# Tuning an antibody Fv against ALG13

The target is the UDP-N-acetylglucosamine transferase subunit ALG13 from Hemiptera: MALTNVFVTVGTTKFDGLIFEITQETALKALEAKNCKKLIIQVGKGVIPEVQYQSKLEIEFYRFKDSIEDDIKQSDLVISHAGAGSCLNVLQAGKHLLVVVNERLMDNHQIELAERLAEEKYSFFTTVSSLINFLEGEINFDKIESYPPGQTGKFVEFIDTVMGFVER

The starting heavy and light chains, each numbered sequentially, are: VH: QITLKESGPTLVKPTQTLTLTCTVSGFSLSFFRVNWIRQPPGKALEWLGVIRFVGRTAYNAAFMSRLTITKDNSKNQVVLTMNNMDPVDTATYYCARILAGLLSNNFDYWGQGTLVTVSS VL: DIQMTQSPSSLSASVGDRVTITCKASQDIRLFLAWYQQKPGKAPKLLIYDASSRFTGVPDRFSGSGYGTDFTFTISSLQPEDIATYFCQQEYSYPWTFGQGTKLEIK

Predicted starting complex, target first:
């Protein structure tokens, strides 16, 4: 499956670890090998890196837009921080989602969100340190379940369950 | 160098509580789910339960009234406690891991297994 | 619970033979099926995951296929070291369930 358009987002936050890893030569080569042509990166409050490798990709950075919906809708894959709002937007648009977890955070809610989305088969997840290995591997989107459209109330309830301790 | 190792072997009398410790090396319990699986002599494997990233568990309904799985990430240990043992619980007990983010719910590495015998 | 039914329960074959084992799920599990090899007294080893993907280091004589409810595991040219019990496992939903196994012997 070709990943012609890839969108990376950290929302309005800062996640320099993700931005740094996705712009490394090995990551960009992995995207090229998957026939990626365009990489759009929303850095939020983070640092826009200097990309030394002369990639075949068209690489675009920005901080904020009034809406990121068009970038999501044009993508074949969204690589997102573990923010509930960002993840919901991607899933409601029917787009493939890879969640990247910062393993240096002490916030269990981000880790639990990523795990629960994967358990429901709505998205893959990885860590910053494993991102390049994930991108170099074969990505099998046949494993993904479609998130039902119009289920915002159920998604909010799902997120509340994930953020609470309703299971043993 | 990925390893899992179960404590034991163990002889347990009927009604007693089984405690098994799985000690892991070469990977982080933060991003792999560790499961307990048993194999009665000559029979199919039976999944018992799993402990997930933040310590939440899921158990096989057939055993859940008797099972507790806990972990200590700093000690690289996952502990199975199973109450009210019966001779039918005699089996080899394994701990095994799943990598959580790839949606493949298979057991890529197993411990060597430990024999638990339940008899008077 | 998703029941996994393997066939045959045992199989005897000669070195060089093509060996086929089947596994049937009681409901649609899509591609979510794994195959394991277990030698006597040893822990299982993962061979195939996601119905057809070989695990790292697994020789290419081992293969898997199928989708939905019907799955096939094949050894293209049986080797002496392939004496083992083989079993499937569904990867779809809790509780994870296993086939009863197929004991493979060399004639």
């Amino acid at each position: 499956m070709a990943l012609t358009n890839v969108f990376v987002t950290v929302g309005t936050t800062k996640f320099d670890g993700l931005i740094f890893e996705i712009t490394q030569e090995t990551a960009l080569k992995a995207l090229e090998a998957k026939n990626c042509k365009k990489l759009i990166i929303q850095v939020g409050k983070g640092v826009i890196p200097e990309v030394q490798y002369q990639s075949k990709l068209e690489i675009e950075f920005y901080r904020f837009k009034d809406s990121i919906e068009d970038d999501i809708k044009q993508s074949d894959l969204v690589i997102s921080h573990a923010g509930a709002g960002s993840c919901l937007n991607v899933l409601q648009a029917g787009k493939h989602l890879l969640v990247v977890v910062n393993e240096r955070l002490m916030d269990n809610h981000q880790i639990e969100l990523a795990e629960r989305l994967a358990e429901e088969k709505y998205s893959f997840f990885t860590t910053v340190s494993s991102l390049i290995n994930f991108l170099e591997g074969e990505i099998n989107f046949d494993k993904i379940e479609s998130y039902p459209p119009g289920q915002t109330g159920k998604f909010v309830e799902f997120i509340d369950t994930v953020m609470g301790f309703v299971e043993r | 160098q990925i390893t899992l190792k179960e404590s034991g072997p163990t002889l347990v009398k009927p009604t007693q509580t089984l405690t098994l410790t799985c000690t892991v090396s070469g990977f982080s319990l933060s991003f792999f789910r560790v499961n307990w699986i048993r194999q009665p002599p000559g029979k199919a494997l039976e999944w018992l339960g799993v402990i997930r990233f933040v310590g939440r568990t899921a158990y096989n309904a057939a055993f859940m009234s008797r099972l507790t799985i806990t972990k200590d990430n700093s000690k690289n240990q996952v502990v199975l406690t199973m109450n009210n043992m019966d001779p039918v619980d005699t089996a080899t007990y394994y701990c095994a891991r799943i990598l959580a983010g790839l949606l493949s719910n298979n057991f890529d590495y197993w411990g060597q297994g430990t024999l638990v015998t339940v008899s008077s | 619970d998703i029941q996994m039914t393997q066939s045959p329960s045992s199989l005897s074959a000669s070195v060089g033979d093509r060996v086929t084992i089947t596994c049937k799920a009681s409901q649609d599990i899509r591609l979510f099926l794994a195959w394991y090899q277990q030698k006597p007294g040893k822990a299982p080893k993962l061979l195939i995951y996601d119905a057809s993907s070989r695990f790292t280091g697994v020789p290419d004589r081992f293969s898997g296929s199928g989708y939905g409810t019907d799955f096939t595991f094949t050894i293209s040219s049986l080797q002496p070291e392939d004496i083992a019990t083989y079993f499937c496992q569904q990867e779809y939903s809790y509780p994870w369930t296993f086939g009863q196994g197929t004991k493979l012997e060399i004639k």

Every structure and change in binding here is a computed prediction, not a measurement.

## Heavy CDR2 and the surrounding loops

What happens when the starting design, our first template, takes heavy p.Arg56Gln and p.Tyr59Phe with light p.Arg30Ser and p.Tyr92Gly? The result is a large predicted loss, with no reliable bound structure. In the template, heavy Arg56 and light Arg30 form salt bridges with target Glu112 and Glu145, respectively, and light Tyr92 rests against target Lys121. Removing these side chains together probably costs too much.

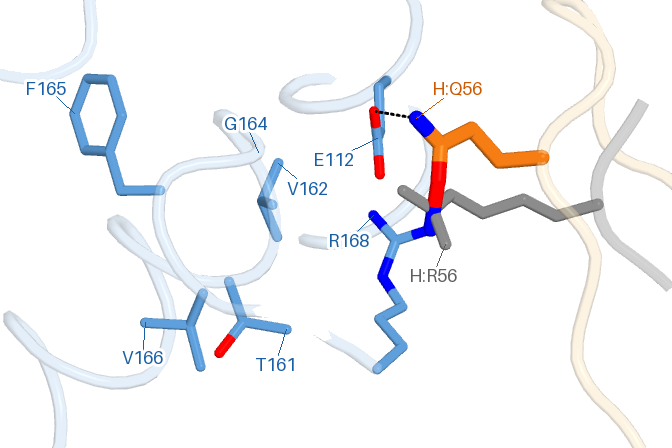
Heavy p.Arg56Gln near target Glu112, with the old side chain gray, the new one orange and target residues blue. Here and below, any dashes link polar atoms that lie close in one sampled model; only those that persist from model to model count as bonds in the text.

How do heavy p.Arg52Lys and p.Gly101Ser fare? Predicted affinity is higher, and this variant becomes the template. Heavy Lys52 keeps the salt bridge to target Glu119 without arginine's close approach to target Arg116, which may ease charge repulsion. Heavy Ser101 loses glycine's backbone hydrogen bond to target Phe125, while heavy Val54 and Leu103 gain hydrophobic contacts. Neither mutation can be credited alone.

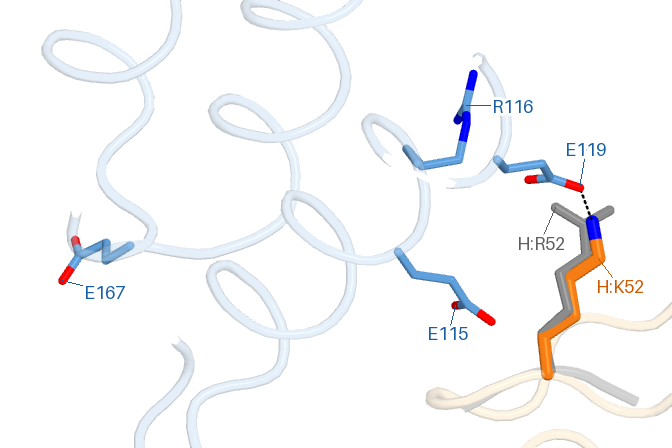
Heavy p.Arg52Lys beside target Glu115, Arg116 and Glu119.

What about heavy p.Ser101Gly and p.Ser104Gly? The predicted effect is negative, so the template stays. Heavy Gly104 lacks the hydroxyl that bonds to target Lys143, and restoring heavy Gly101 does not restore the bond to target Phe125. The glycines may also loosen the loop.

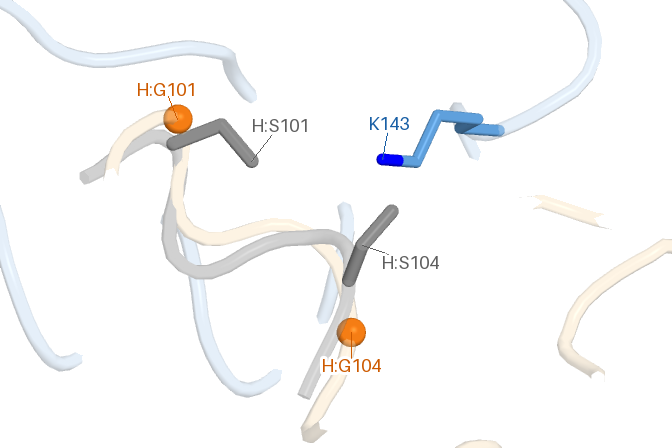
Heavy p.Ser101Gly and p.Ser104Gly with target Lys143.

Where do heavy p.Phe53His and p.Ala100Leu with light p.Leu31Pro lead? They bring a large predicted loss and are dropped. The more polar heavy His53 still meets target Ile111 and Glu115 but loses Phe125. Heavy Leu100 finds no steady partner, and light Pro31 gives up leucine's contact with target Lys143, perhaps also distorting its loop.

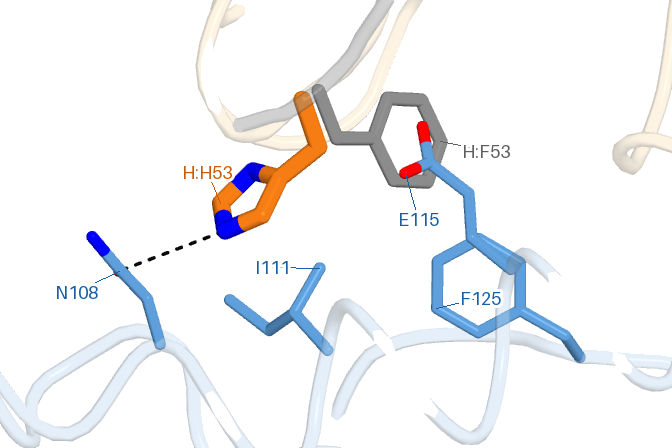
Heavy p.Phe53His among target Ile111, Glu115 and Phe125.

What follows from heavy p.Val54Glu with light p.Arg30Asp and p.Leu31Asp? Predicted affinity is far lower, and the template stands. The variant has no dependable placement, but the old contacts suggest repulsion: heavy Val54 lies against target Glu112, and light Arg30 pairs with target Glu145. Both positions would now set acid against acid.

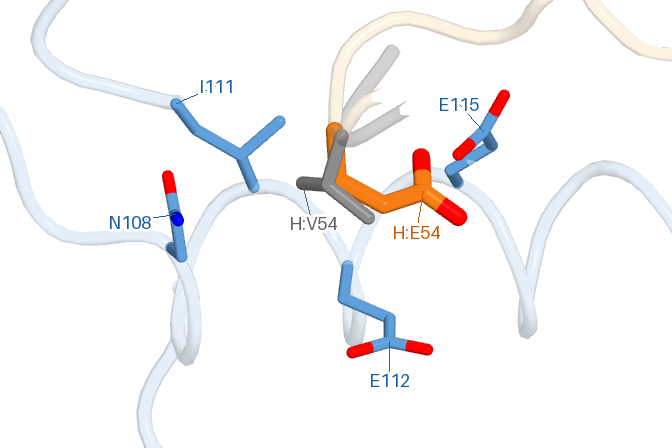
Heavy p.Val54Glu, laid onto the template's pose, near target Asn108, Ile111, Glu112 and Glu115.

## The CDR1 and CDR3 loops and their neighbors

How does the template respond to heavy p.Arg33Lys with light p.Leu31Phe and p.Tyr94Met? There is a predicted loss, and none is kept. The mutated sites explain little: heavy Lys33 retains the salt bridges to target Glu115 and Glu119, light Phe31 adds target Asp142, and light Met94 remains peripheral. Elsewhere, packing is lost between heavy Leu103 and target Ile144, and between light Asp50 and target Lys143.

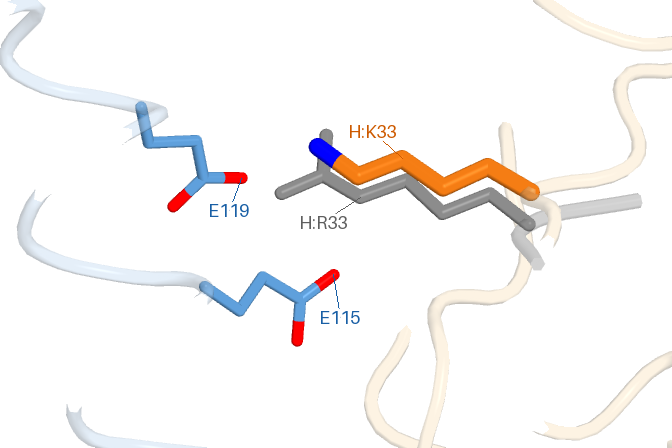
Heavy p.Arg33Lys with target Glu115 and Glu119.

What do heavy p.Leu102Trp and light p.Leu31Lys and p.Tyr92Trp do? Their predicted effect is strongly negative, leaving the template in place. Without a trustworthy complex, the cause is uncertain. Light Lys31 would put a positive charge where leucine meets target Lys143, and the tryptophans may be too bulky near target Phe125 and Lys121.

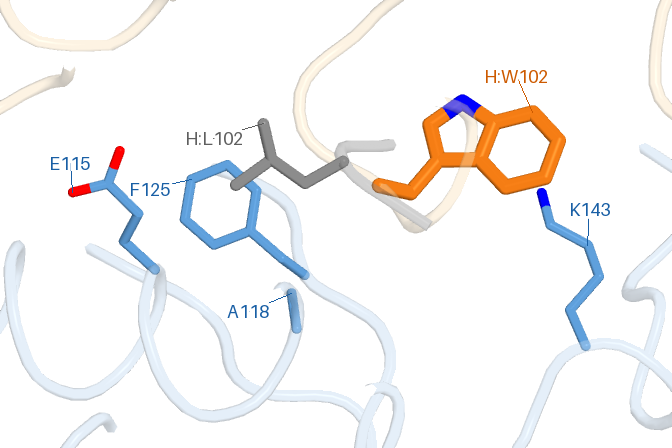
Heavy p.Leu102Trp, laid onto the template's pose, near target Ala118, Phe125 and Lys143.

How does a trial of heavy p.Lys52Tyr, p.Arg56Tyr and p.Leu103Tyr turn out? Predicted affinity is much lower, and the variant, which has no clear binding position, is discarded. Tyrosine cannot replace the salt bridges from heavy Lys52 and Arg56 to target Glu119 and Glu112. It may also overfill heavy Leu103's niche among target Ala118, Lys121, Phe124 and Lys143.

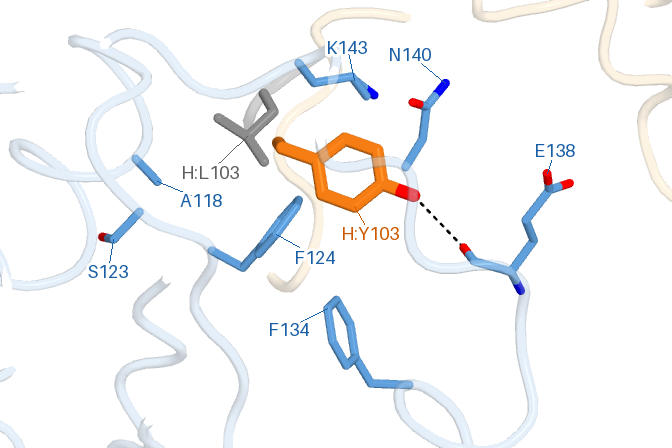
Heavy p.Leu103Tyr among target Ala118, Phe124, Phe134 and Lys143.

What comes of heavy p.Phe31Leu, p.Val54Ile and p.Ser101Asn? Predicted affinity is about the same, so the template is retained. Heavy Leu31 keeps target Glu103 but loses Ile111 and Thr127, heavy Ile54 has the same partners as valine, and heavy Asn101 only grazes the target. These positions seem tolerant, although opposing effects could cancel.

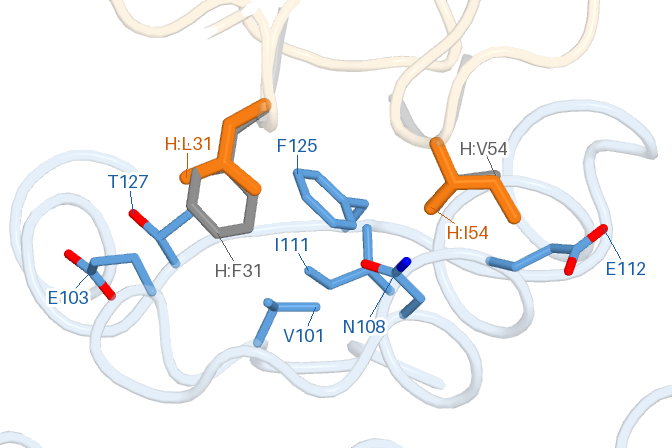
Heavy p.Val54Ile and p.Phe31Leu with target Glu103, Asn108, Ile111, Glu112 and Thr127.

## Heavy CDR3 beside target Phe125

What if heavy p.Ala100Leu, p.Leu102Arg and p.Ser104Asn come together? They give a predicted gain and form the new template. Where heavy Leu102 only brushes target Phe125, arginine lies along target Phe134 and hydrogen-bonds to the backbones of Asn133, Phe134 and Glu138. Its long, donor-rich side chain suits exposed carbonyls.

Heavy Leu100 now reaches target Glu115, Ala118 and Phe125. It has no steady contact in its earlier trial, so its fit appears to depend on its neighbors. Heavy Asn104 preserves the hydrogen bond to target Lys143, and heavy Ser101 gains a backbone bond to target Phe125. The whole loop may be better seated.

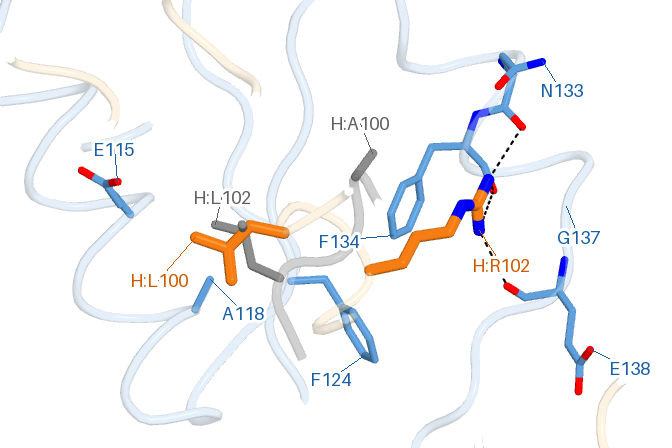
Heavy p.Leu102Arg and p.Ala100Leu near target Ala118, Asn133, Phe134 and Glu138, with the old binder laid onto the new pose.

## The target's acidic helix

How do heavy p.Arg33Leu, p.Arg56Lys and p.Leu99Asp perform with light p.Phe32Tyr? The predicted effect is positive, and all four enter the template. Light Tyr32 keeps phenylalanine's contacts with target Lys121 and Lys143 and adds a hydrogen bond to the Lys143 backbone, a plausible contributor. Heavy Lys56 maintains the salt bridge to target Glu112. The predicted gain comes even though heavy Leu33 surrenders salt bridges to target Glu115 and Glu119, and heavy Asp99 makes no lasting contact.

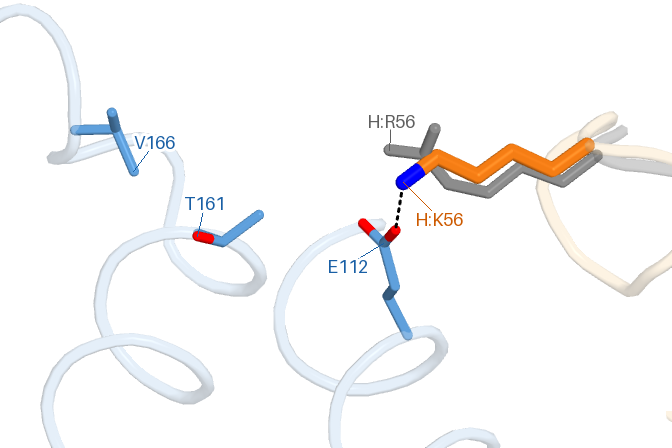
Heavy p.Arg56Lys near target Glu112.

What changes with heavy p.Ser30Ile and p.Lys56Gln? The predicted effect is roughly neutral, and neither is adopted. Heavy position 30 only skims target Ile111 either way. Heavy Gln56 loses the salt bridge to target Glu112, suggesting that this pairing matters little here.

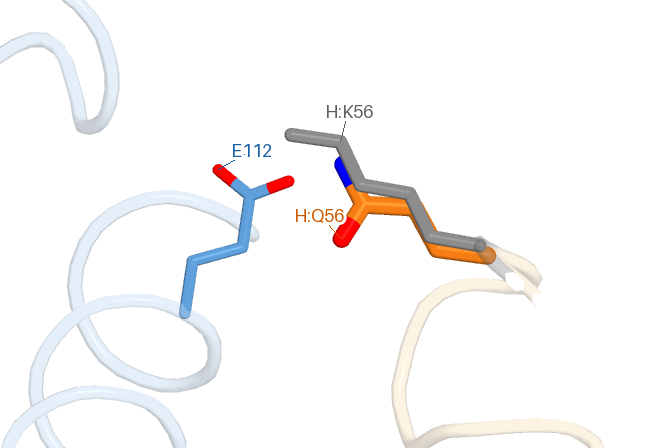
Heavy p.Lys56Gln beside target Glu112.

What is the effect of heavy p.Lys52Gly, p.Phe53Leu and p.Arg102Phe? Predicted affinity is lower, so the template holds. Heavy Leu53 keeps phenylalanine's partners, but heavy Gly52 loses the salt bridge to target Glu119. Heavy Phe102 still leans on target Phe134 but cannot donate arginine's hydrogen bonds to the target backbone. The missing polar contacts are the likelier cause.

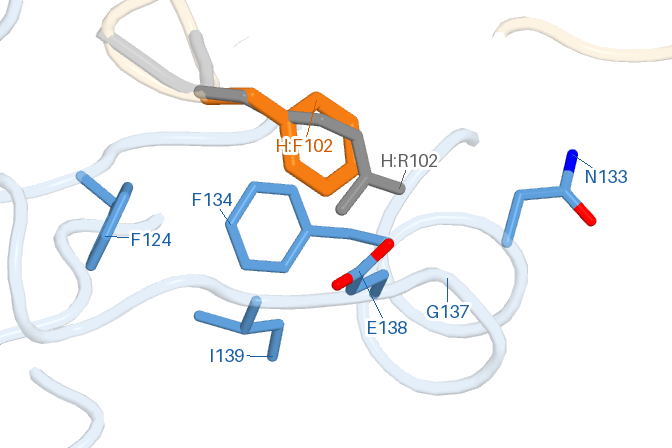
Heavy p.Arg102Phe near target Asn133, Phe134 and Glu138.

And heavy p.Phe53Thr with p.Leu100Lys? The pair yields a predicted loss and is set aside. Heavy Thr53 adds a hydrogen bond to target Glu115 but loses Ile111 and Phe125. Heavy Lys100 touches only target Phe125 and forms no salt bridge with nearby Glu115. This patch appears to favor hydrophobic cover despite its acidic surroundings.

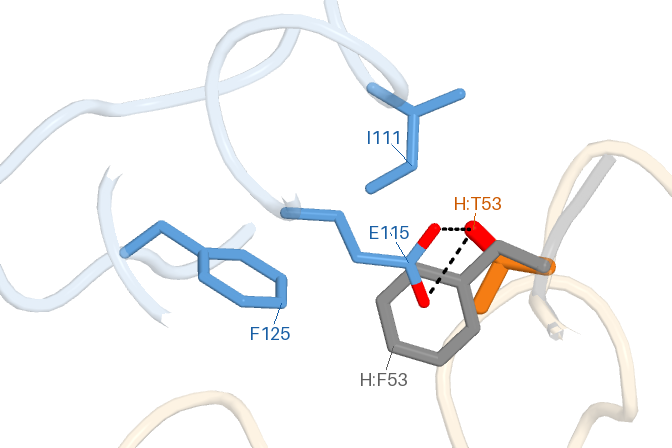
Heavy p.Phe53Thr with target Ile111, Glu115 and Phe125.

## Around target Phe134 and Lys143

How do heavy p.Arg102Leu and light p.Tyr32Glu compare with the template? The predicted effect is negative, and neither is carried forward. Heavy Leu102 stays against target Phe134 without arginine's hydrogen bonds, and heavy Ser101 loses its bond to target Phe125. Light Glu32 gains salt bridges to target Lys121 and Lys143 but gives up tyrosine's packing and backbone bond at Lys143. The new charge pairs apparently do not cover these losses.

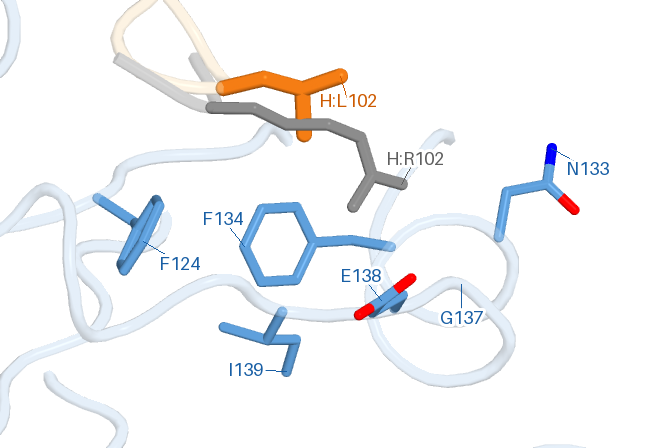
Heavy p.Arg102Leu near target Phe124, Phe134 and Glu138.

## The whole interface

The best design carries heavy p.Arg33Leu, p.Arg52Lys, p.Arg56Lys, p.Leu99Asp, p.Ala100Leu, p.Gly101Ser, p.Leu102Arg and p.Ser104Asn, plus light p.Phe32Tyr. It shows a large predicted gain over the start, with a confidently modelled interface.

Its sequences are: VH: QITLKESGPTLVKPTQTLTLTCTVSGFSLSFFLVNWIRQPPGKALEWLGVIKFVGKTAYNAAFMSRLTITKDNSKNQVVLTMNNMDPVDTATYYCARIDLSRLNNNFDYWGQGTLVTVSS VL: DIQMTQSPSSLSASVGDRVTITCKASQDIRLYLAWYQQKPGKAPKLLIYDASSRFTGVPDRFSGSGYGTDFTFTISSLQPEDIATYFCQQEYSYPWTFGQGTKLEIK

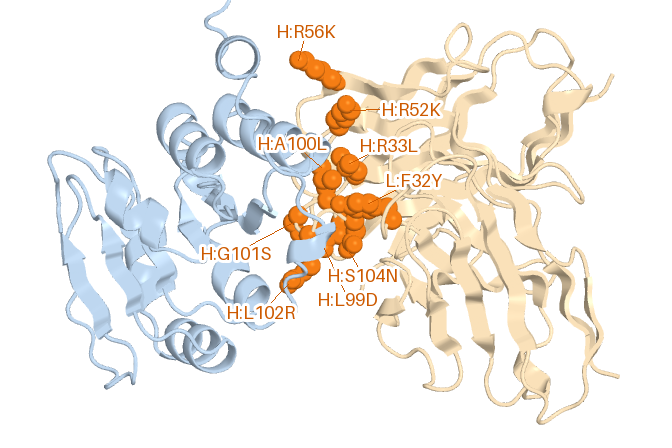
The final complex, with the target pale blue, the binder pale orange and side chains that differ from the start as orange spheres.

Because the mutations come in groups, preferences at single positions are inferences. The predictions favor hydrophobic side chains at heavy 53, 100 and 103, covering target Ile111, Ala118, Phe124 and Phe125. They also favor hydrogen bonds to the target backbone, from heavy Arg102, light Tyr32 and the main chain of heavy Ser101.

Positive charge suits heavy 52 and light 30, opposite target Glu119 and Glu145, but looks dispensable at heavy 33 and 56. Around target Lys121 and Lys143, the favored arrangement has tyrosines at light 32 and 92, an acid at light 50 and a small polar side chain at heavy 104.

The predictions argue against acids facing the target's glutamates, polar replacements over its hydrophobic patch, bulky aromatics at heavy 102 and 103, and glycine in place of a side chain that bonds to the target.